Nanobody design against an Actinokineospora winged helix protein

A binder to this site must suit a chemically mixed surface, where helices carry both acidic and basic side chains, and neighbouring strands and loops present aromatic and aliphatic ones. The target is a winged helix DNA-binding domain-containing protein from Actinokineospora, possibly a single domain of it, and the binder is a 119-residue nanobody. All structures and binding effects here are model predictions, not experimental findings.

Target sequence: MTEDETRALRHAAEGAVLFHSGLWGVPMGFLWAGPDGGPAGRVPQWVAEALTVLERRELVVFRVVLGTKDVAVRVTEAGLRVLGRMNTA

Starting nanobody: QVQLVESGGGLVQAGGSLRLSCAASGSISGLLGSGWYRQAPGKQRELVATIDKYGITDYADSVKGRFTISRDNAKNTVYLQMNSLKPEDTAVYYCRHVILGSRGLYEYWGQGTQVTVSS

This is the structural model for those sequences.
Amino acid sequence: MTEDETRALRHAAEGAVLFHSGLWGVPMGFLWAGPDGGPAGRVPQWVAEALTVLERRELVVFRVVLGTKDVAVRVTEAGLRVLGRMNTA
Amino acid sequence: QVQLVESGGGLVQAGGSLRLSCAASGSISGLLGSGWYRQAPGKQRELVATIDKYGITDYADSVKGRFTISRDNAKNTVYLQMNSLKPEDTAVYYCRHVILGSRGLYEYWGQGTQVTVSS
Repeated sequence: MTEDETRALRHAAEGAVLFHSGLWGVPMGFLWAGPDGGPAGRVPQWVAEALTVLERRELVVFRVVLGTKDVAVRVTEAGLRVLGRMNTA
Repeated sequence: QVQLVESGGGLVQAGGSLRLSCAASGSISGLLGSGWYRQAPGKQRELVATIDKYGITDYADSVKGRFTISRDNAKNTVYLQMNSLKPEDTAVYYCRHVILGSRGLYEYWGQGTQVTVSS
């Protein structure tokens, strides 16, 4: 994994990344979660590209859901194992 | 590039049925999910139904039991079966695909197809 992919996986594991469905005038995309868990701006492009790789490798998952609620990007069991190997250096 | 082409709209009497189709051009990889949305004059566009890449569906309360979303992966086509249509269902219906491509998230919308339900 690249450094950017590792950083993005850690952000997702901390609950810091949301997916927004793009209804009611707000464009679809990935957002940061603020201290209250609400949206705190769009992630930079390098995070979006890293999340693409992580999703393809099944290290993160998120769903397209109804309504305007943001959905957390979640780390899979495989993603947790990757983080565990990195944390036990 | 993906182009979405909607068909199946038209004029129908209340209580009737229509089946909308959304055909995707080209190969689709990275599809996360698809949905149908509608917009009536003077109203916000609203979600009608979704189907994710695992086949899990969800519906707006106003259409539950009357509308069914489905997908035919062999034809790259998503359908909306609309039964027991009401005048309140009159709107332009749009299909949407959400794709996770190499450069991040992409959404594609169809051109819209008019559904008009007369009383």

Numbering is sequential along each chain, not by an antibody scheme. Target residues are labelled as such, and all others are the binder's. Each mutant is built on and compared with the baseline, the best design so far. The first baseline is the starting nanobody, which the model cannot place reliably on the target.

If you make Gly33Gln/Leu100Arg/Ser102Gly, predicted binding goes up, and a defined complex appears. Gln33 in CDR1 rests against target Val64. Arg100 in CDR3 lies along target Thr52 and Arg56 and forms a salt bridge with target Glu55, which leucine cannot do, though this brings it near the positive charge of that target arginine. Gly102 makes no lasting contact. The credit is shared, and this mutant becomes the baseline.

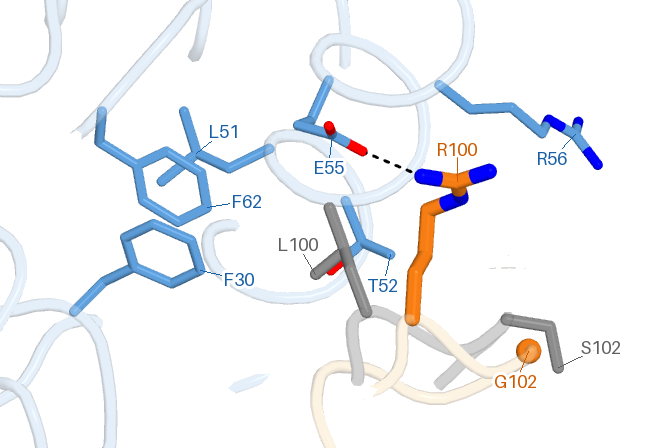
Leu100Arg and Ser102Gly near target Thr52, Glu55 and Arg56, with old side chains gray, new ones orange and target residues blue. Dashes in these pictures mark polar contacts in a single prediction; only those that persist from model to model count as bonds in the text.

Carrying Arg96His/Leu105Arg in CDR3, the binder is expected to attach far less firmly. In the baseline, Arg96 hydrogen-bonds to the backbone of target Ser21, and Leu105 sits against target Phe19, Met28, Phe30 and Phe62. The mutant has no reliable placement. Histidine may be too short for that bond, and a charge probably suits the hydrophobic patch poorly.

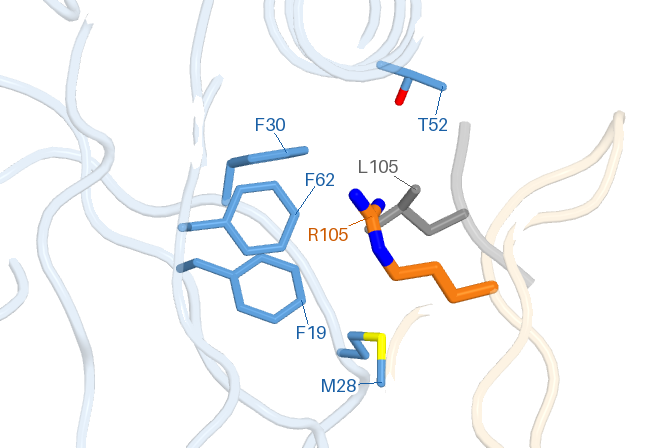
Leu105Arg with target Phe19, Met28, Phe30 and Phe62.

Once Lys53Glu/Asp58Pro/Arg103Met is in place, the modelled binder holds much more loosely, again without a dependable pose. Lys53 in CDR2 normally pairs with target Glu55, while Asp58 only grazes target Val65 and Leu66. Arg103 in CDR3 pairs with target Glu49 and makes a backbone hydrogen bond to target Gln45. Reversing one positive charge and removing another plausibly spoils the match to this acidic surface.

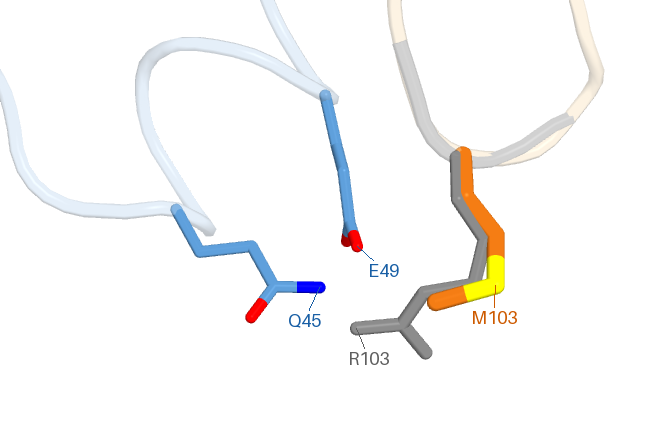
Arg103Met with target Gln45 and Glu49.

If Leu32Tyr/Tyr54Leu is tested, it is predicted to come out behind the baseline. Leu32 in CDR1 fits against target Glu55 and Phe62, whereas Tyr54 in CDR2 just brushes target Glu58 and Val61. Tyrosine may be too bulky at 32, but the mutant's placement is too uncertain to show this.

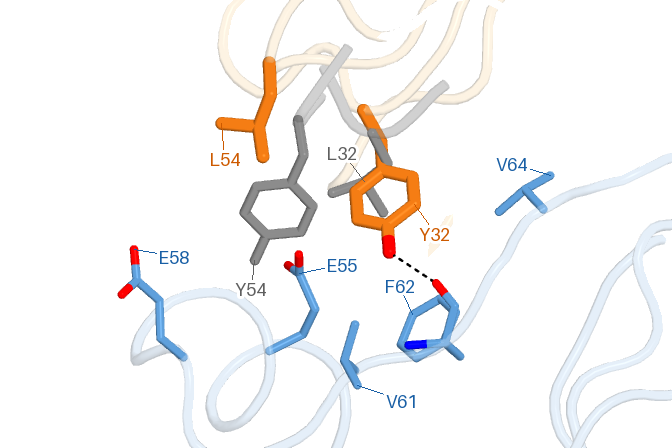
Leu32Tyr and Tyr54Leu near target Glu55, Glu58, Val61 and Phe62.

For Arg100Leu alone, the computed verdict is strongly detrimental. Leucine cannot keep the salt bridge to target Glu55, and the complex is no longer well defined. This isolates Arg100 as important and suggests that its interactions outweigh any repulsion from target Arg56.

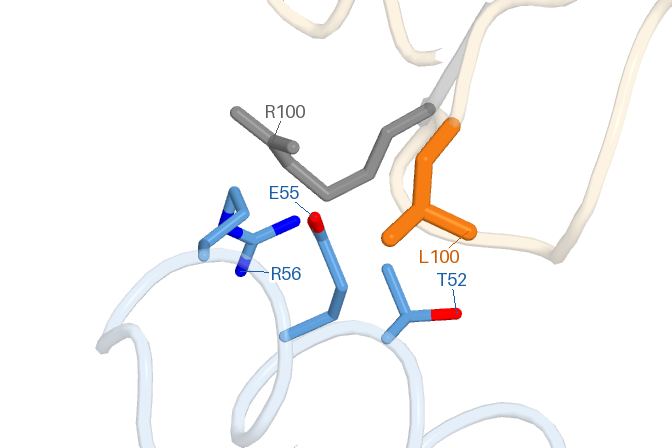
Arg100Leu with target Thr52, Glu55 and Arg56.

With Val98Ile in CDR3, predicted binding improves greatly. Both side chains lean on target Met28, but elsewhere Asp52 in CDR2 gains a salt bridge to target Arg63, and framework Trp109 meets target Leu23. The extra carbon may fill the hydrophobic contact better and settle the whole binder. Ile98 joins the baseline.

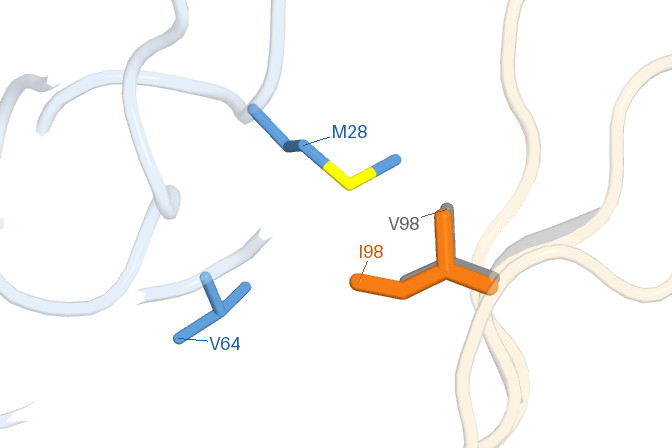
Val98Ile with target Met28 and Val64.

If you make Tyr106Ser/Glu107Asp in CDR3, modelled binding rises. Position 106 skims target Met28 and position 107 rests on it, both before and after, so the contacts do not explain the gain. Both substitutions are carried forward.

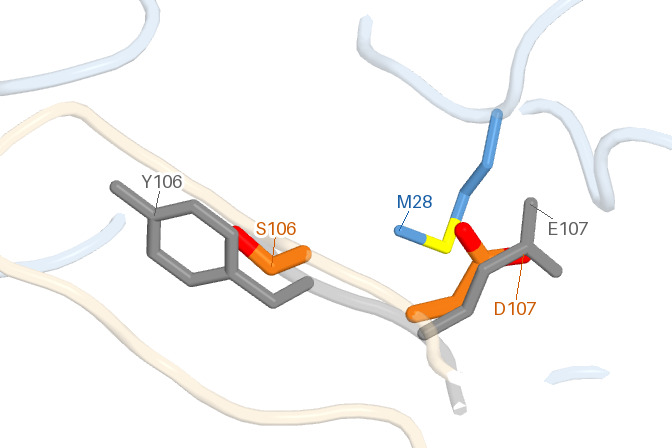
Tyr106Ser and Glu107Asp beside target Met28.

Carrying Leu32Ile/Gln33Gly/Arg100Leu, the binder should attach much less firmly, the model predicts. Ile32 keeps target Phe62 but trades target Glu55 for target Val64. Gly33 gives up glutamine's packing against target Arg63 and Val64 and its hydrogen bond to the latter's backbone. Leu100 finds target Phe30 and a backbone hydrogen bond to target Arg56, but has no salt bridge. Arg103 also loses target Glu49, and Leu105 shifts from target Thr52 and Phe62 toward target Gly29. The new packing does not appear to repay these losses.

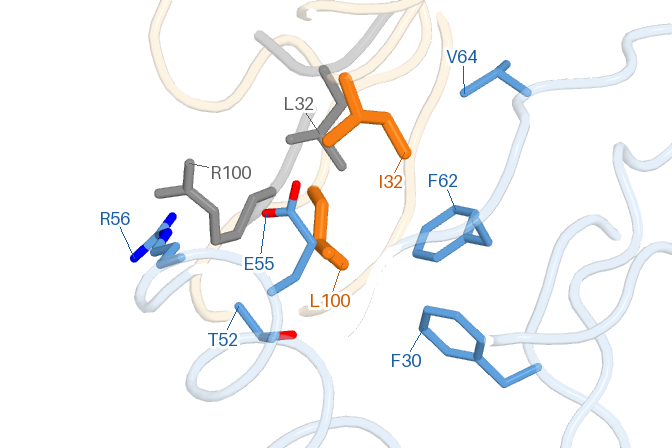
Arg100Leu and Leu32Ile near target Phe30, Glu55, Phe62 and Val64.

Once Gln33Gly/Ile98Tyr/Ile99Val is introduced, the computed hold is far looser. Position 33 again loses its bond to target Val64, and position 99 stays out of steady contact. Tyr98 spreads beyond target Met28 to target Ser21 and Val64. Although contacts appear elsewhere, Leu105 leaves target Phe62 and Trp109 leaves target Leu23. The ring may be pushing the binder out of position, though its effect is not isolated.

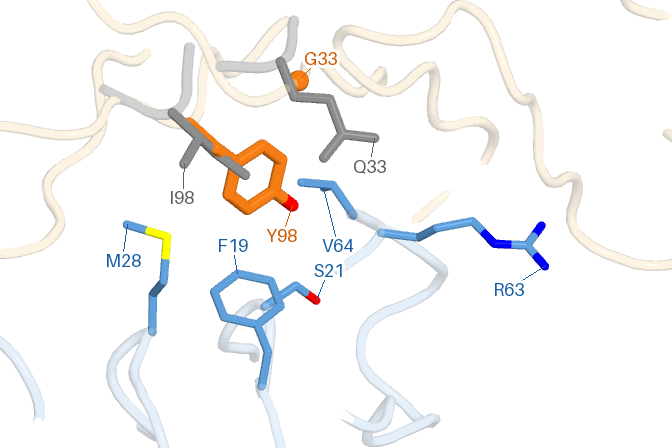
Ile98Tyr and Gln33Gly near target Ser21, Met28, Arg63 and Val64.

If Tyr54Phe/Asp58Glu in CDR2 is tested, it is expected to fall far behind the baseline. Phe54 loses the faint contact with target Glu58. The longer Glu58 keeps aspartate's contact with target Leu66 and reaches target Arg63 to form a salt bridge. However, Asp52 loses its own bridge to that arginine, and Gln33 loses its hydrogen bond. The two acids may be competing for one partner.

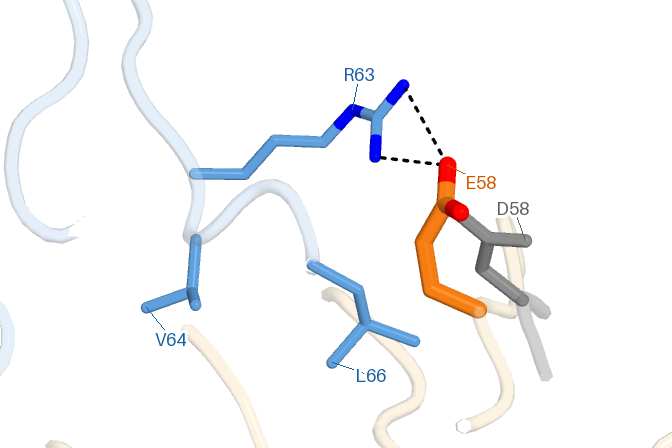
Asp58Glu with target Arg63, Val64 and Leu66.

The predicted verdict on Asp58Asn/Gly101Leu is detrimental. Neutral Asn58 moves from target Leu66 to target Val65. In CDR3, Gly101 lightly meets target Thr52, but leucine finds no steady partner. Arg103 lies against target Glu49 yet loses its backbone bond to target Gln45, and Leu105 leaves target Thr52, so the loop may depend on glycine's flexibility.

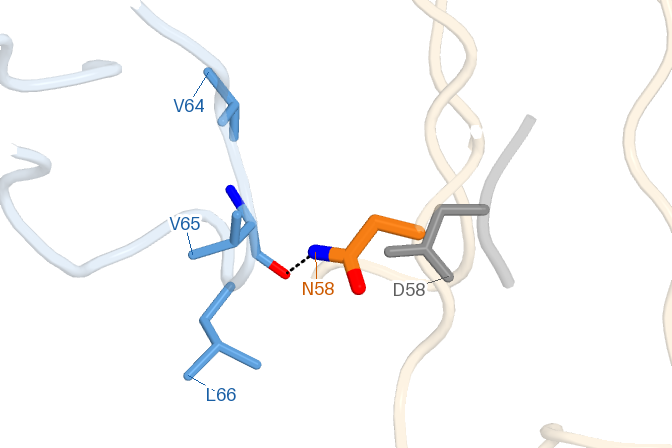
Asp58Asn with target Val64, Val65 and Leu66.

With Tyr59Phe/Arg100Leu, modelled binding suffers badly. Either ring at 59 in CDR2 only grazes target Leu66. Leu100 still lies on target Thr52 and Glu55 and bonds through the backbone to target Arg56, but the salt bridge is gone. Arg103 also lets go of target Gln45 and Glu49, and Leu105 of target Thr52. The known cost of losing Arg100 could account for this result.

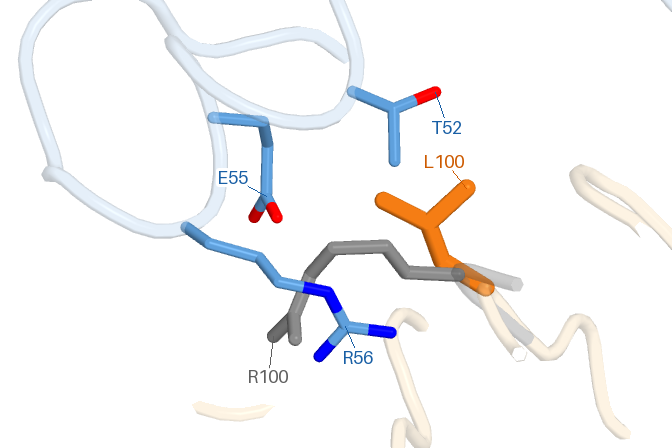
Arg100Leu against target Thr52, Glu55 and Arg56.

If you make Arg100Lys/Gly104Pro/Asp107Glu in CDR3, predicted binding drops steeply. Lysine keeps the bridge to target Glu55 but not arginine's packing along target Thr52 and Arg56. Pro104 presses on target Ala48, Glu49 and Thr52, where glycine hardly made contact, and Glu107 draws back from target Met28. Arg103 loses both its partners, and Leu105 leaves target Phe62. Charge alone may not suffice at 100, or proline may distort the loop.

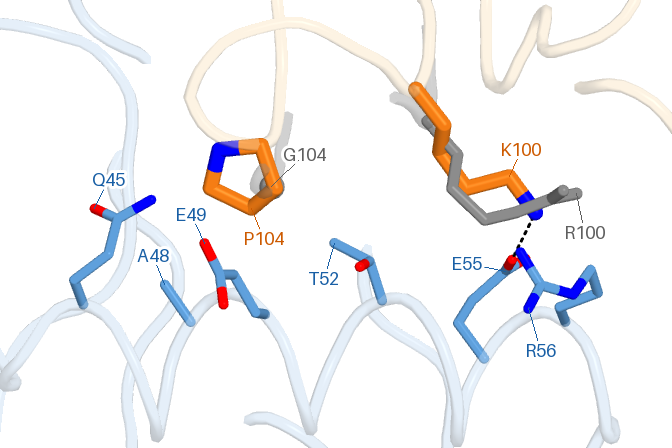
Arg100Lys and Gly104Pro near target Ala48, Glu49, Thr52, Glu55 and Arg56.

Carrying Asp52Ser/Arg96Thr, the binder is predicted to attach far more weakly and cannot be placed with confidence. Serine lacks the charge that pairs Asp52 with target Arg63, and threonine probably cannot reach the backbone of target Ser21. Either loss could be responsible.

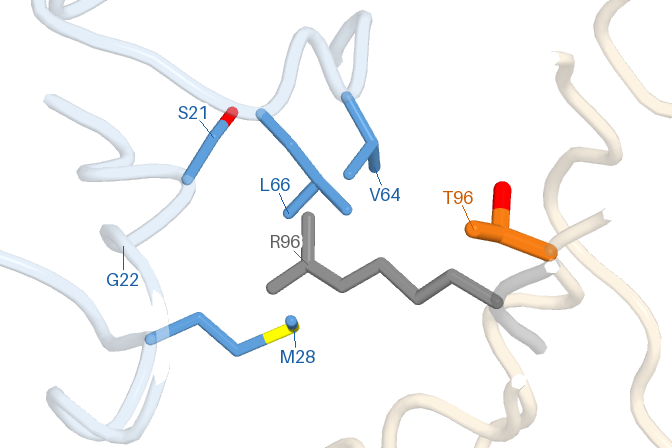
Arg96Thr near target Ser21, Gly22 and Met28.

Once Ser34Val/Ser106Tyr is in place, the modelled binder holds more tightly. Position 34 in CDR1 has no steady target contact in either form, and the restored Tyr106 only skims target Met28, as serine did. The contacts offer no explanation, though valine might stabilize the nanobody's own strand. This mutant becomes the baseline, with Asp107 retained.

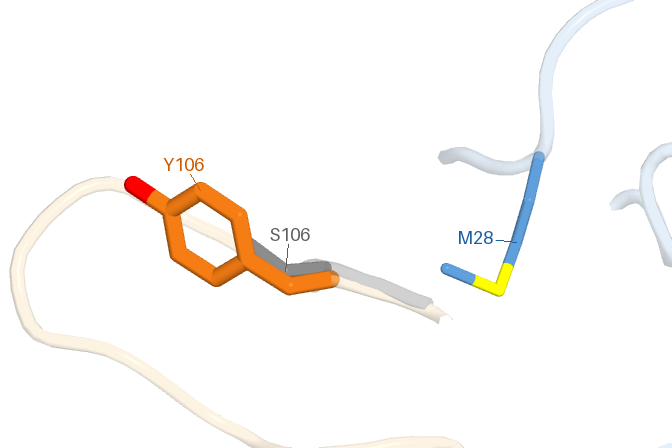
Ser106Tyr beside target Met28.

If Ile56Tyr in CDR2 is tested, it is predicted to trail the baseline. The ring makes only the glancing contact with target Arg63 that isoleucine made, while Arg103 loses its salt bridge to target Glu49. The added bulk may shift the binder without gaining anything locally.

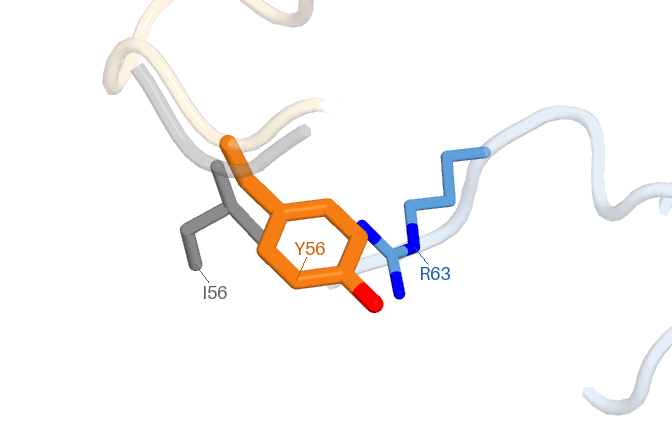
Ile56Tyr beside target Arg63.

For Tyr59Met/Arg96Thr, the computed verdict is severely detrimental, and no reliable pose remains. Tyr59 has only marginal contact with target Leu66, so loss of the Arg96 bond to target Ser21 is the likelier cause.

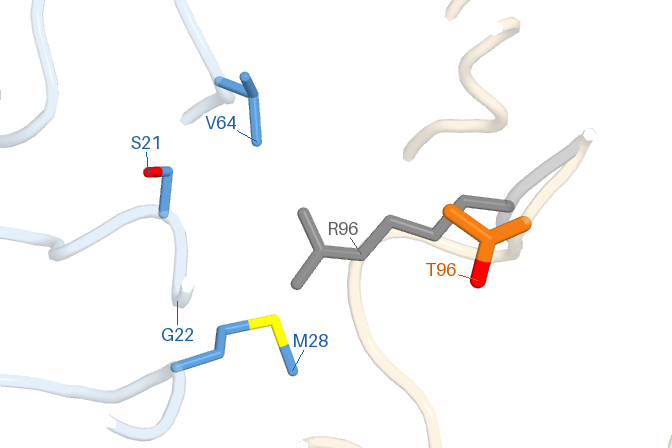
Arg96Thr near target Ser21, Gly22 and Met28, with the mutant laid onto the baseline's pose.

With Arg96Leu/Gly104Tyr, predicted binding suffers heavily. Leu96 stays near target Ser21 but its side chain cannot hydrogen-bond. Where glycine only brushed target Thr52, Tyr104 lies against and hydrogen-bonds to target Glu49. Asp52 moves against target Arg63 as Gln33 leaves it, and Arg103 loses its bond to target Gln45. Every replacement of Arg96 has fared badly, although always alongside another substitution.

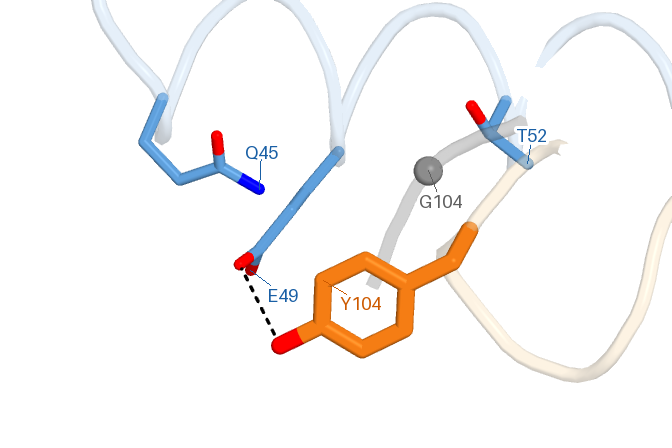
Gly104Tyr with target Gln45, Glu49 and Thr52.

If you make Tyr54Asp, modelled binding goes down. Tyrosine lightly meets target Glu58, whereas aspartate makes no lasting contact. Like charges may repel, but mutants with neutral leucine or phenylalanine here also lost ground, so tyrosine may contribute something the contacts do not reveal.

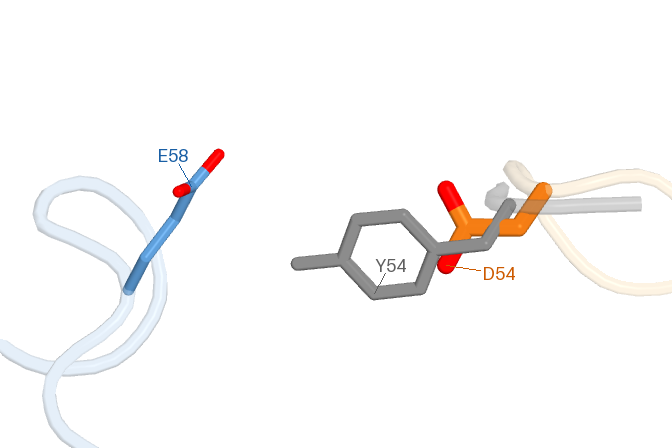
Tyr54Asp beside target Glu58.

The best design overall carries Gly33Gln/Ser34Val/Val98Ile/Leu100Arg/Ser102Gly/Glu107Asp. It is predicted to bind far better than the starting nanobody, with a confidently modelled interface.

Final nanobody: QVQLVESGGGLVQAGGSLRLSCAASGSISGLLQVGWYRQAPGKQRELVATIDKYGITDYADSVKGRFTISRDNAKNTVYLQMNSLKPEDTAVYYCRHIIRGGRGLYDYWGQGTQVTVSS

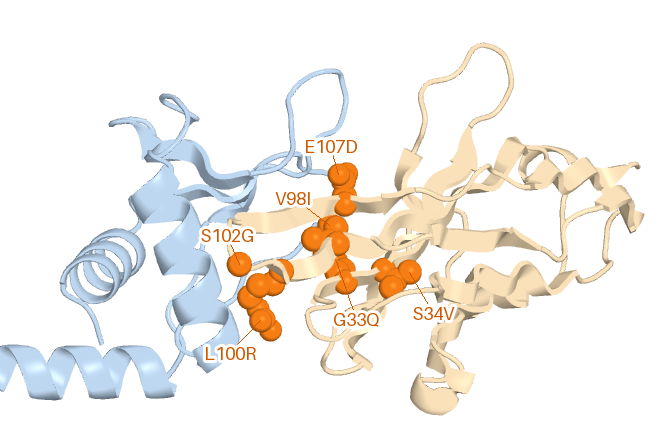
The final complex, with the target pale blue, the binder pale orange and side chains that differ from the start as orange spheres.

The predictions favor a binder that matches the target's charges around a hydrophobic core. Arg100 and Lys53 pair with target Glu55, Arg103 with target Glu49, and Asp52 with target Arg63. Long polar side chains, Arg96 and Gln33, reach the target backbone at Ser21 and Val64. Medium-sized aliphatic residues suit the nonpolar surface: Ile98 on target Met28, Leu105 on target Phe19, Phe30 and Phe62, and Leu32 on target Phe62. Asp107 also rests on target Met28, framework Tyr37 and Trp109 cover target Leu23, and framework Leu47 and Asp58 flank target Leu66.

Single substitutions give the clearest support, for Arg100, Ile98, Tyr54 and Ile56. On the weaker evidence of combined mutants, the predictions disfavor removing the other interface charges, putting a charge at 105, placing aromatic rings at 32 or 98, lengthening the acid at 58, and replacing the glycines at 101 and 104.